Side-chain replacements in an antibody against an ABM domain-containing protein

The target is an ABM domain-containing protein from Alphaproteobacteria.

Target sequence: MSVTIILEIKAKPGTGSEIIDNLREVLPDTRRYDGCVGLKTYQNQENPDVIVLVEEFESREKYSKYLSWRQNTGVFDKLASKLQEPPSIRYFDLTDV

Starting antibody Fv, numbered sequentially along each chain: VH: QVQLVQSGAEVKKPGSSVKVSCKASGGNFRKYAISWVRQAPGQGLEWMGWILPLNGKTNYAQKFQGRVIITADESSNTAYMELNSLKSEDTAVYYCAKSKPLFVLENGNGVMTGFDIWGQGTMVTVSS VL: DIVLTQTPLSLPVSLGDQASISCRSSQSIDEDDPFSSLHWYLQKPGQSPKLLIYKVSKRASGVPDRFSGSGSGTDFTLKISRVEAEDLGVYFCSQTDEYQIITFGAGTKLELK

Predicted structure:
């Protein structure tokens, strides 16, 4: 069964739109990465600096390899420099409801 | 430029406690994890624990569980390590060291990286 | 806790030699797993440790390319292609496990013959 990941990002104040633009550039490669089933990106209506990615991968192992790849390419470090705190990650199973 | 500046050397008697401070300057304290690592004279490095100031989560090496208390104060960008019930074998240099967690998990843990900045060290001598 | 075993504990060299330091982990460390990692530090005499290599093979900022890290599974190696005087000191490997518990190897002293 696939795994759903909720990734929450808190951009520096007033920079949420810049994060969206950066994500537009990098997420096509995420969608092509081995094990990525798909993802959708959401911007919080009350605080546009809060962005949530809802991602689906074939397994946690495949997602871990993807994260390691992003760390190795420096993309995570570049993203982290634009945030006010480290991103949070939560793992979910799909239910039948 | 991030720097970690520690409090000065201490001489303590067995059975007492010591509290060492580690002040971060530069950078963003909310993005850091602060670890404490000690080194007895002529010995290797021994990790004691870390704190994530963002959420106050701590993690301690089993050896120090129950004797060490690590805290942080965001308003002063300072972490503290308190070691209780001191013995002569606690004589060591105590370092604070910084990492930038990759992300934070549901249990509040930060996923640690390497220690890229270290404090200057604080010598704690325990003798009668 | 994961135990890291460094060999040798002392490594006498001449300047210009290649040096190789081993770190063996009591459990496998997957470099493709962001939850765990292996790093190398150098502590020169009288100084705080400094990060040299992170995530098995990545050089920290300002670290010369004569330093390289490699390895997988339980076996990891730090190599210095040509030892310079400034490279003398004690080298520590370190790991972070999936529970974010950190351990160090006992250290390898790189010293002149």
């Amino acid at each position: 069964m696939s795994v759903t990941i909720i990734l929450e990002i808190k951009a520096k104040p007033g920079t949420g739109s810049e994060i969206i633009d950066n994500l537009r550039e990098v997420l096509p490669d995420t969608r092509r990465y081995d094990g990525c089933v798909g993802l959708k990106t959401y911007q919080n209506q009350e605080n546009p600096d809060v962005i949530v990615l809802v991602e689906e991968f074939e397994s946690r192992e495949k997602y871990s390899k993807y994260l390691s790849w992003r760390q190795n390419t420096g993309v995570f470090d570049k993203l982290a420099s634009k945030l006010q705190e480290p991103p949070s990650i939560r793992y979910f199973d799909l239910t039948d409801v | 430029q991030v720097q970690l500046v520690q409090s000065g050397a201490e001489v303590k008697k067995p059975g007492s406690s010591v509290k060492v401070s580690c002040k971060a300057s530069g950078g963003n304290f909310r993005k850091y994890a602060i670890s404490w690592v000690r080194q007895a004279p002529g010995q290797g490095l021994e990790w004691m624990g870390w704190i994530l100031p963002l959420n106050g989560k701590t993690n301690y090496a089993q050896k120090f569980q129950g004797r060490v208390i690590i805290t942080a104060d965001e308003s002063s960008n300072t972490a503290y390590m308190e070691l209780n019930s001191l013995k002569s074998e606690d004589t060591a240099v105590y370092y604070c060291a910084k990492s930038k967690p990759l992300f934070v998990l549901e249990n509040g843990n930060g996923v640690m990286t390497g220690f890229d900045i270290w404090g200057q060290g604080t010598m704690v001598t325990v003798s009668s | 806790d994961i135990v890291l075993t460094q060999t040798p504990l002392s490594l006498p060299v001449s300047l210009g030699d290649q040096a190789s330091i081993s770190c063996r982990s009591s459990q496998s460390i997957d470099e493709d797993d962001p939850f765990s990692s292996l790093h190398w530090y150098l502590q020169k005499p009288g100084q705080s440790p400094k990060l040299l290599i992170y995530k098995v093979s990545k050089r920290a900022s300002g670290v010369p390319d004569r330093f390289s890290g490699s390895g997988s599974g339980t076996d990891f190696t730090l190599k210095i292609s040509r030892v310079e005087a400034e490279d003398l000191g004690v080298y520590f490997c370190s790991q972070t496990d999936e529970y974010q518990i950190i351990t160090f190897g006992a250290g390898t002293k790189l010293e002149l013959k």

All structures and binding effects described here are computed predictions, not measurements.

With the starting antibody as the baseline, what follows from changing heavy valine 104 to alanine and light lysine 55 to histidine? In CDR-H3, Val104 rests against target Pro86 and forms backbone hydrogen bonds with Pro87 and Ile89, while Lys55 in CDR-L2 lies against and hydrogen-bonds to target Gln71. Predicted affinity falls sharply, and no reliable bound arrangement emerges. Shortening either side chain could remove support, but their effects cannot be separated.

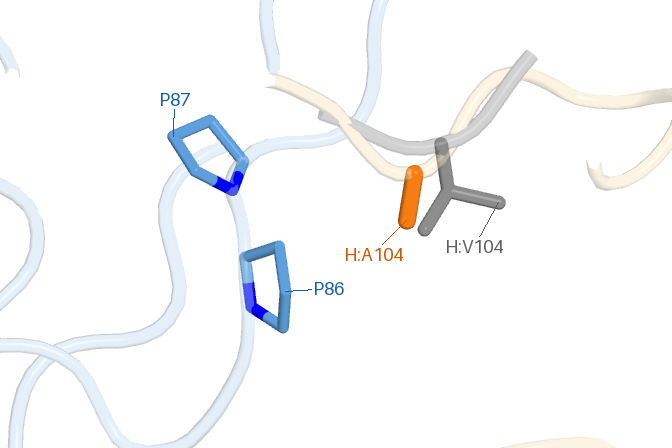
Heavy valine 104 to alanine near target Pro86 and Pro87, with the old side chain gray, the new one orange and target residues blue. The close-ups each come from a single predicted structure, whose polar contacts are dashed; some don't hold up in repeat predictions, and the text doesn't count them.

Heavy Leu54 in CDR-H2 leans on target Glu85. What does changing leucine 54 to histidine do? The design ranks lower, although His54 reaches both Glu85 and Pro86, and heavy Val104 gains contact with target Ser88. A flat, polar ring may fit here less well than a branched hydrocarbon.

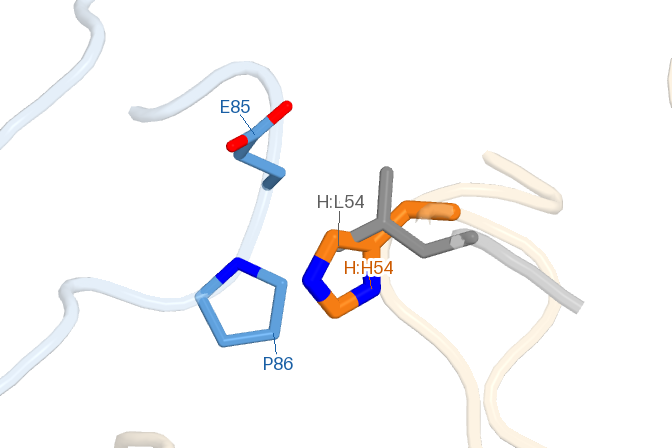
Heavy leucine 54 to histidine, with target Glu85 and Pro86.

In CDR-H3, heavy Leu102 sits against target Gln71, and heavy Leu105 grazes target Ile89. How do leucine 102 to isoleucine and leucine 105 to valine fare together? Predicted binding is weaker. Ile102 adds contact with target Phe76, and Val105 still only brushes Ile89, so the contacts do not explain the loss. Both new residues branch closer to the backbone, which might strain the loop.

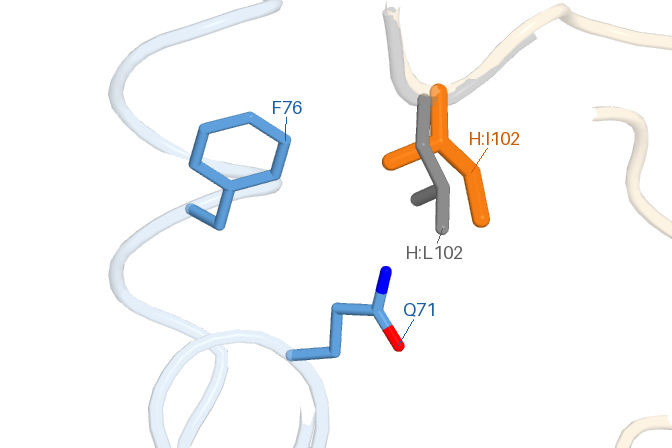
Heavy leucine 102 to isoleucine, with target Gln71 and Phe76.

What about heavy leucine 54 to serine, at the position that meets target Glu85? This replacement is predicted to weaken binding. Ser54 hardly reaches Glu85, and its small, polar side chain probably leaves uncovered the surface that leucine shielded.

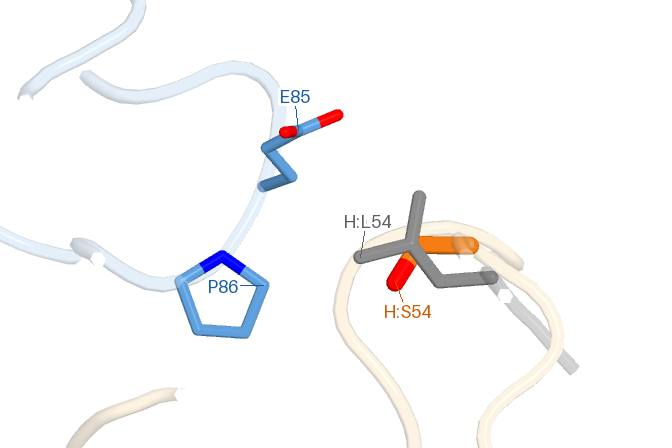
Heavy leucine 54 to serine, with target Glu85 and Pro86.

Heavy Arg30 in CDR-H1 forms a salt bridge with target Glu85, and heavy Glu106 in CDR-H3 lies against target Arg90. What happens with arginine 30 to alanine plus glutamate 106 to aspartate? The design ranks far lower and has no dependable position on the target. Alanine cannot form the salt bridge and aspartate has less reach, so either or both could be responsible.

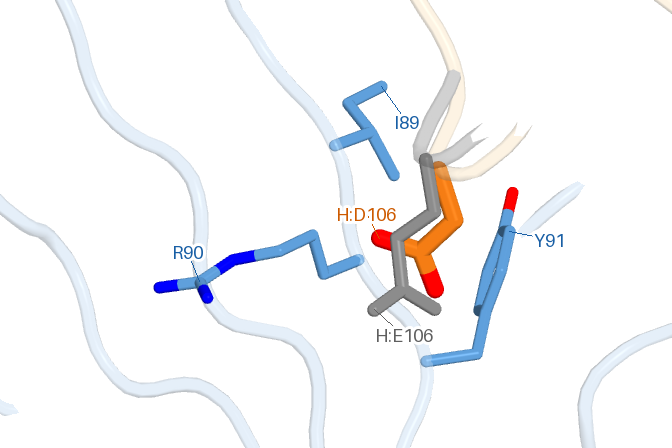
Heavy glutamate 106 to aspartate, with target Ile89, Arg90 and Tyr91.

Light Phe35 in CDR-L1 rests on target Tyr91. What is the effect of phenylalanine 35 to tyrosine? Predicted affinity rises, and this design becomes the baseline. Tyr35 keeps the ring contact and adds a hydrogen bond to Tyr91. The likely advantage is that the hydroxyl supplies a polar interaction without sacrificing the aromatic shape.

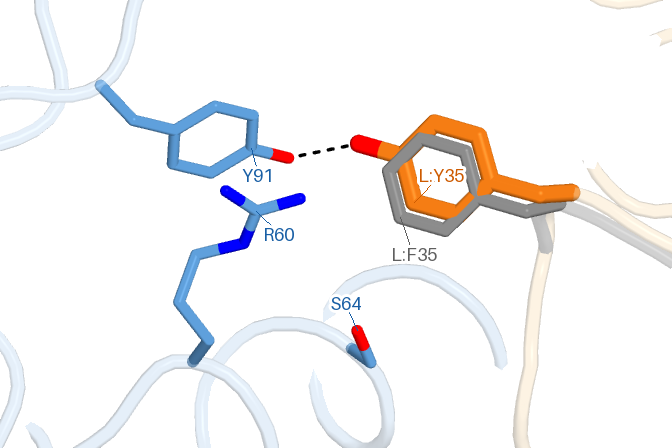
Light phenylalanine 35 to tyrosine, with target Arg60, Ser64 and Tyr91.

In this baseline, light Lys58 in CDR-L2 lies against target Asn72 and hydrogen-bonds to it and to the backbone of Gln71, while light Tyr99 in CDR-L3 has no lasting target contact. How do lysine 58 to asparagine and tyrosine 99 to aspartate compare? Predicted binding is stronger, and both replacements enter the baseline. Asn58 only skims Asn72, Asp99 makes no steady contact, and light Lys55 gains packing against Gln71. Since hydrogen bonds are lost, the contacts give no clear explanation, and neither replacement can be credited alone.

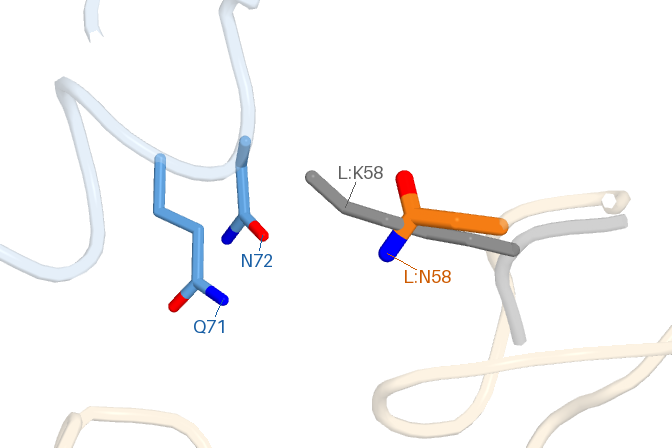
Light lysine 58 to asparagine, with target Gln71 and Asn72.

Light Glu31 in CDR-L1 now just brushes target Ser68. Does glutamate 31 to proline matter? Predicted affinity is essentially unchanged, and the baseline stays. Pro31 is equally marginal at Ser68, while light Tyr35 registers added packing on target Tyr91. The side chain at position 31 seems to contribute little.

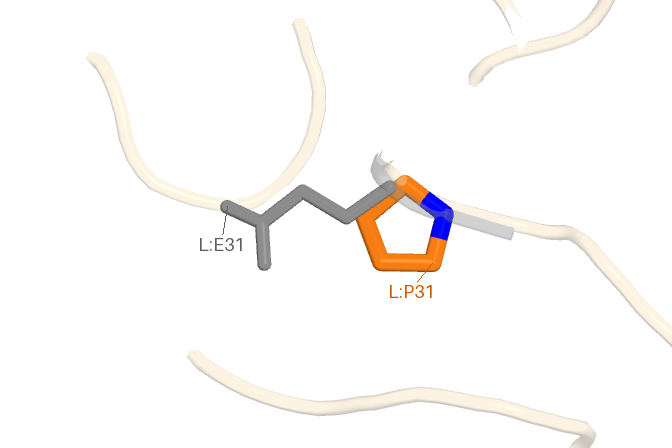
Light glutamate 31 to proline, with no target residue near enough to be drawn.

What does heavy glutamate 106 to aspartate do by itself, where Glu106 meets target Arg90? Predicted affinity falls. Asp106 retains the charge and the contact, but being one carbon shorter, it may meet the arginine less comfortably. The loss is smaller than when heavy Arg30 was also replaced, which suggests that Arg30 matters too, although the baselines differ.

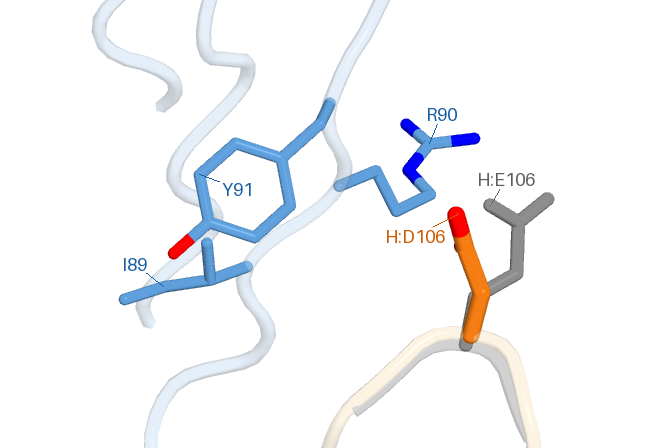
Heavy glutamate 106 to aspartate, with target Ile89, Arg90 and Tyr91.

Light Asp32 in CDR-L1 lies against target Lys65 and hydrogen-bonds through its backbone to Ser68, while light Asn58 skims target Asn72. What comes of aspartate 32 to leucine with asparagine 58 to glutamine? The pair is predicted to weaken binding. Leu32 keeps the same contacts, Gln58 gains a hydrogen bond to Asn72, and light Tyr35 adds packing on target Tyr91. Removing a negative charge beside Lys65 is a plausible cost, though neither replacement is tested alone.

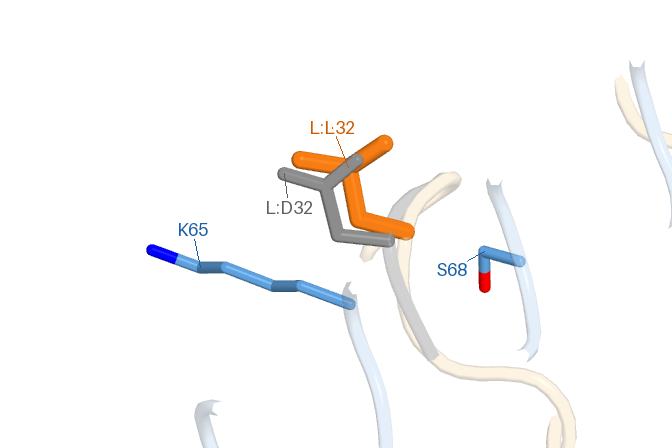
Light aspartate 32 to leucine, with target Lys65 and Ser68.

How does heavy leucine 54 to phenylalanine play out where the leucine touches target Glu85? Predicted affinity is lower. Phe54 spans Glu85 and Pro86, but heavy Asn28 loses a hydrogen bond to the backbone of target Gln84, and heavy Leu102 loses a contact with target Phe76. As with histidine, a ring seems to fit poorly, here perhaps by shifting nearby loops.

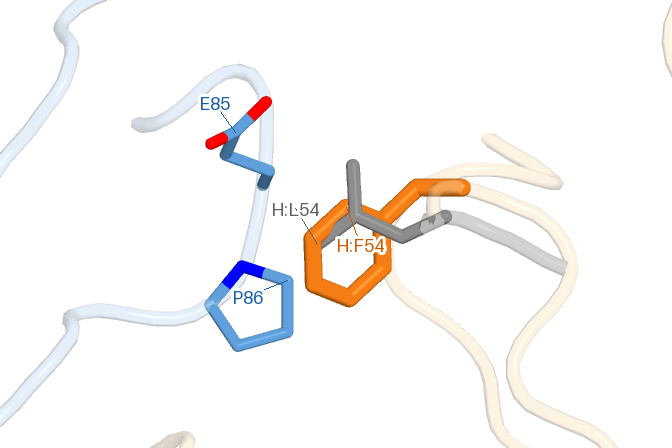
Heavy leucine 54 to phenylalanine, with target Glu85 and Pro86.

Heavy Pro101 in CDR-H3 sits against target Pro86. What results from proline 101 to valine? The design ranks higher and takes over as the baseline. Val101 keeps the Pro86 contact, heavy Lys31 gains contact with target Glu85, and the backbone hydrogen bond to target Ser68 passes from light Asp32 to light Glu31. Valine preserves a compact, nonpolar surface while freeing the backbone from proline's ring, which may let the loop settle better.

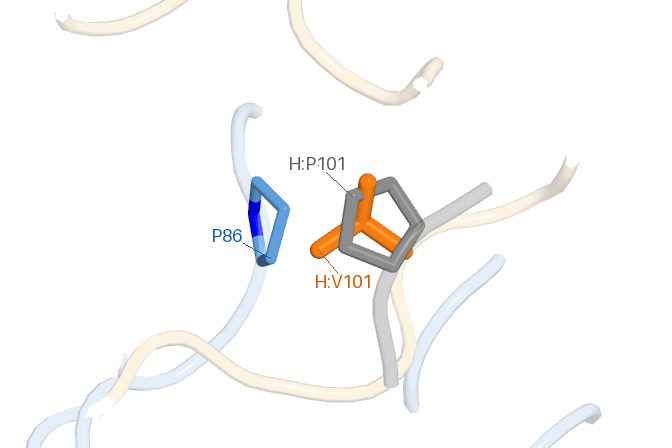
Heavy proline 101 to valine, with target Pro86.

And heavy leucine 54 to valine, again opposite target Glu85? Predicted binding is about the same, so leucine stays. Val54 still rests on Glu85. Set beside histidine, serine and phenylalanine, this suggests that the site prefers a branched aliphatic side chain, with some latitude in length.

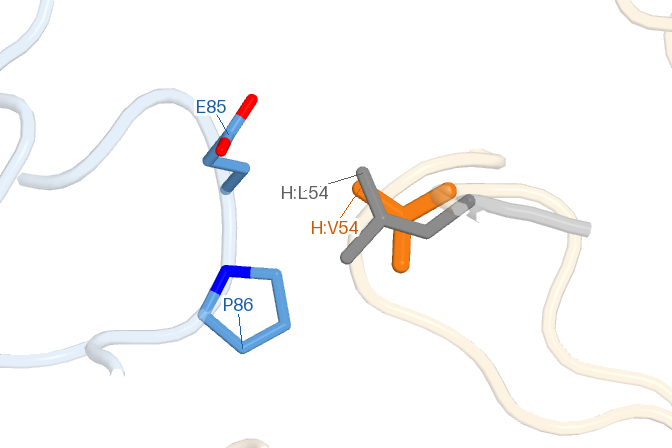
Heavy leucine 54 to valine, with target Glu85 and Pro86.

What if heavy leucine 54 to valine, at the Glu85 contact, is combined with heavy threonine 113 to serine, at a CDR-H3 position with no stable target contact? The design ranks about level with the baseline, which is retained. Val54 touches Glu85 and Ser113 stays off the target, so the threonine's methyl group appears dispensable.

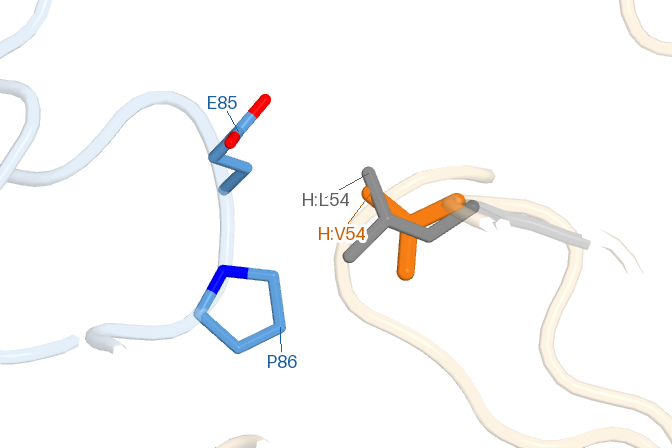
Heavy leucine 54 to valine, with target Glu85 and Pro86.

Heavy Val104 lies against target Pro86 and pairs its backbone with Pro87 and Ile89. What does valine 104 to serine do? Predicted affinity falls steeply. Ser104 keeps the backbone hydrogen bonds but loses the Pro86 contact. Valine's nonpolar bulk and preference for an extended backbone probably both matter, which would also fit the large loss in the design containing Ala104.

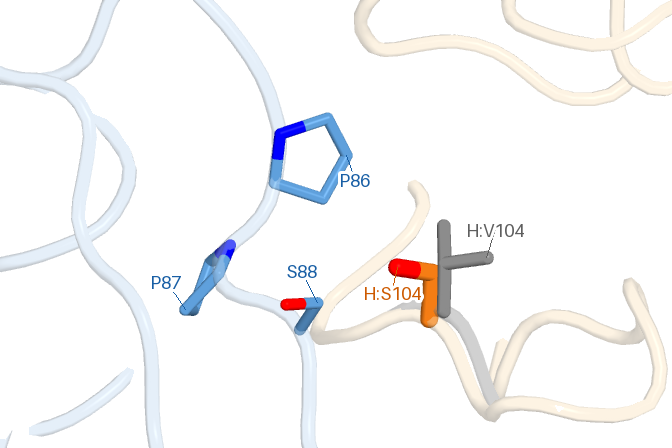
Heavy valine 104 to serine, with target Pro86, Pro87 and Ser88.

The best design carries heavy proline 101 to valine, along with light phenylalanine 35 to tyrosine, lysine 58 to asparagine and tyrosine 99 to aspartate. Its predicted affinity is far higher than that of the start, and its interface is modelled with confidence.

Final sequence: VH: QVQLVQSGAEVKKPGSSVKVSCKASGGNFRKYAISWVRQAPGQGLEWMGWILPLNGKTNYAQKFQGRVIITADESSNTAYMELNSLKSEDTAVYYCAKSKVLFVLENGNGVMTGFDIWGQGTMVTVSS VL: DIVLTQTPLSLPVSLGDQASISCRSSQSIDEDDPYSSLHWYLQKPGQSPKLLIYKVSNRASGVPDRFSGSGSGTDFTLKISRVEAEDLGVYFCSQTDEDQIITFGAGTKLELK

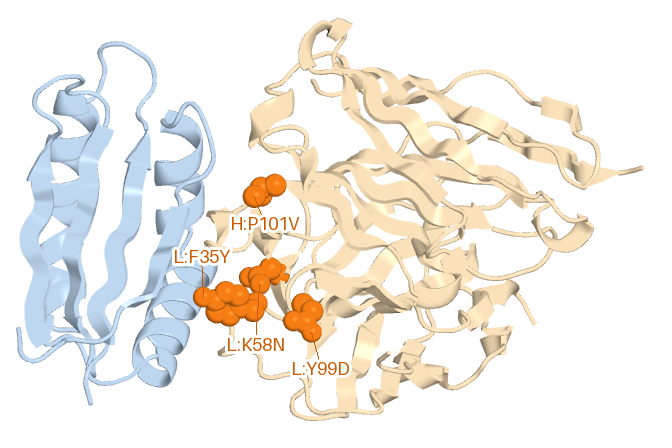
The whole final complex, with the target pale blue, the antibody pale orange and side chains that differ from the start as orange spheres.

The predictions favor a binder whose CDR-H3 pairs its backbone with target Pro87 and Ile89 and covers Pro86 with compact, nonpolar side chains, as heavy Val101 and Val104 do. Beside them, heavy Phe103, never varied, lies against target Leu67, Phe76, Pro87 and Ile89. Target Glu85 is best served by a branched aliphatic residue at heavy 54 and probably by the salt bridge from heavy Arg30. Target Arg90 favors glutamate over aspartate at heavy 106, and target Tyr91 favors the hydrogen-bonding ring of light Tyr35.

Evidence from paired replacements more tentatively supports keeping heavy Leu102 and Leu105, light Asp32 near target Lys65, light Lys55 against target Gln71, and light Asn58 together with Asp99. The predictions argue against a small, polar residue at heavy 104, rings or serine at heavy 54, and treating added contacts alone as a sign of a better design.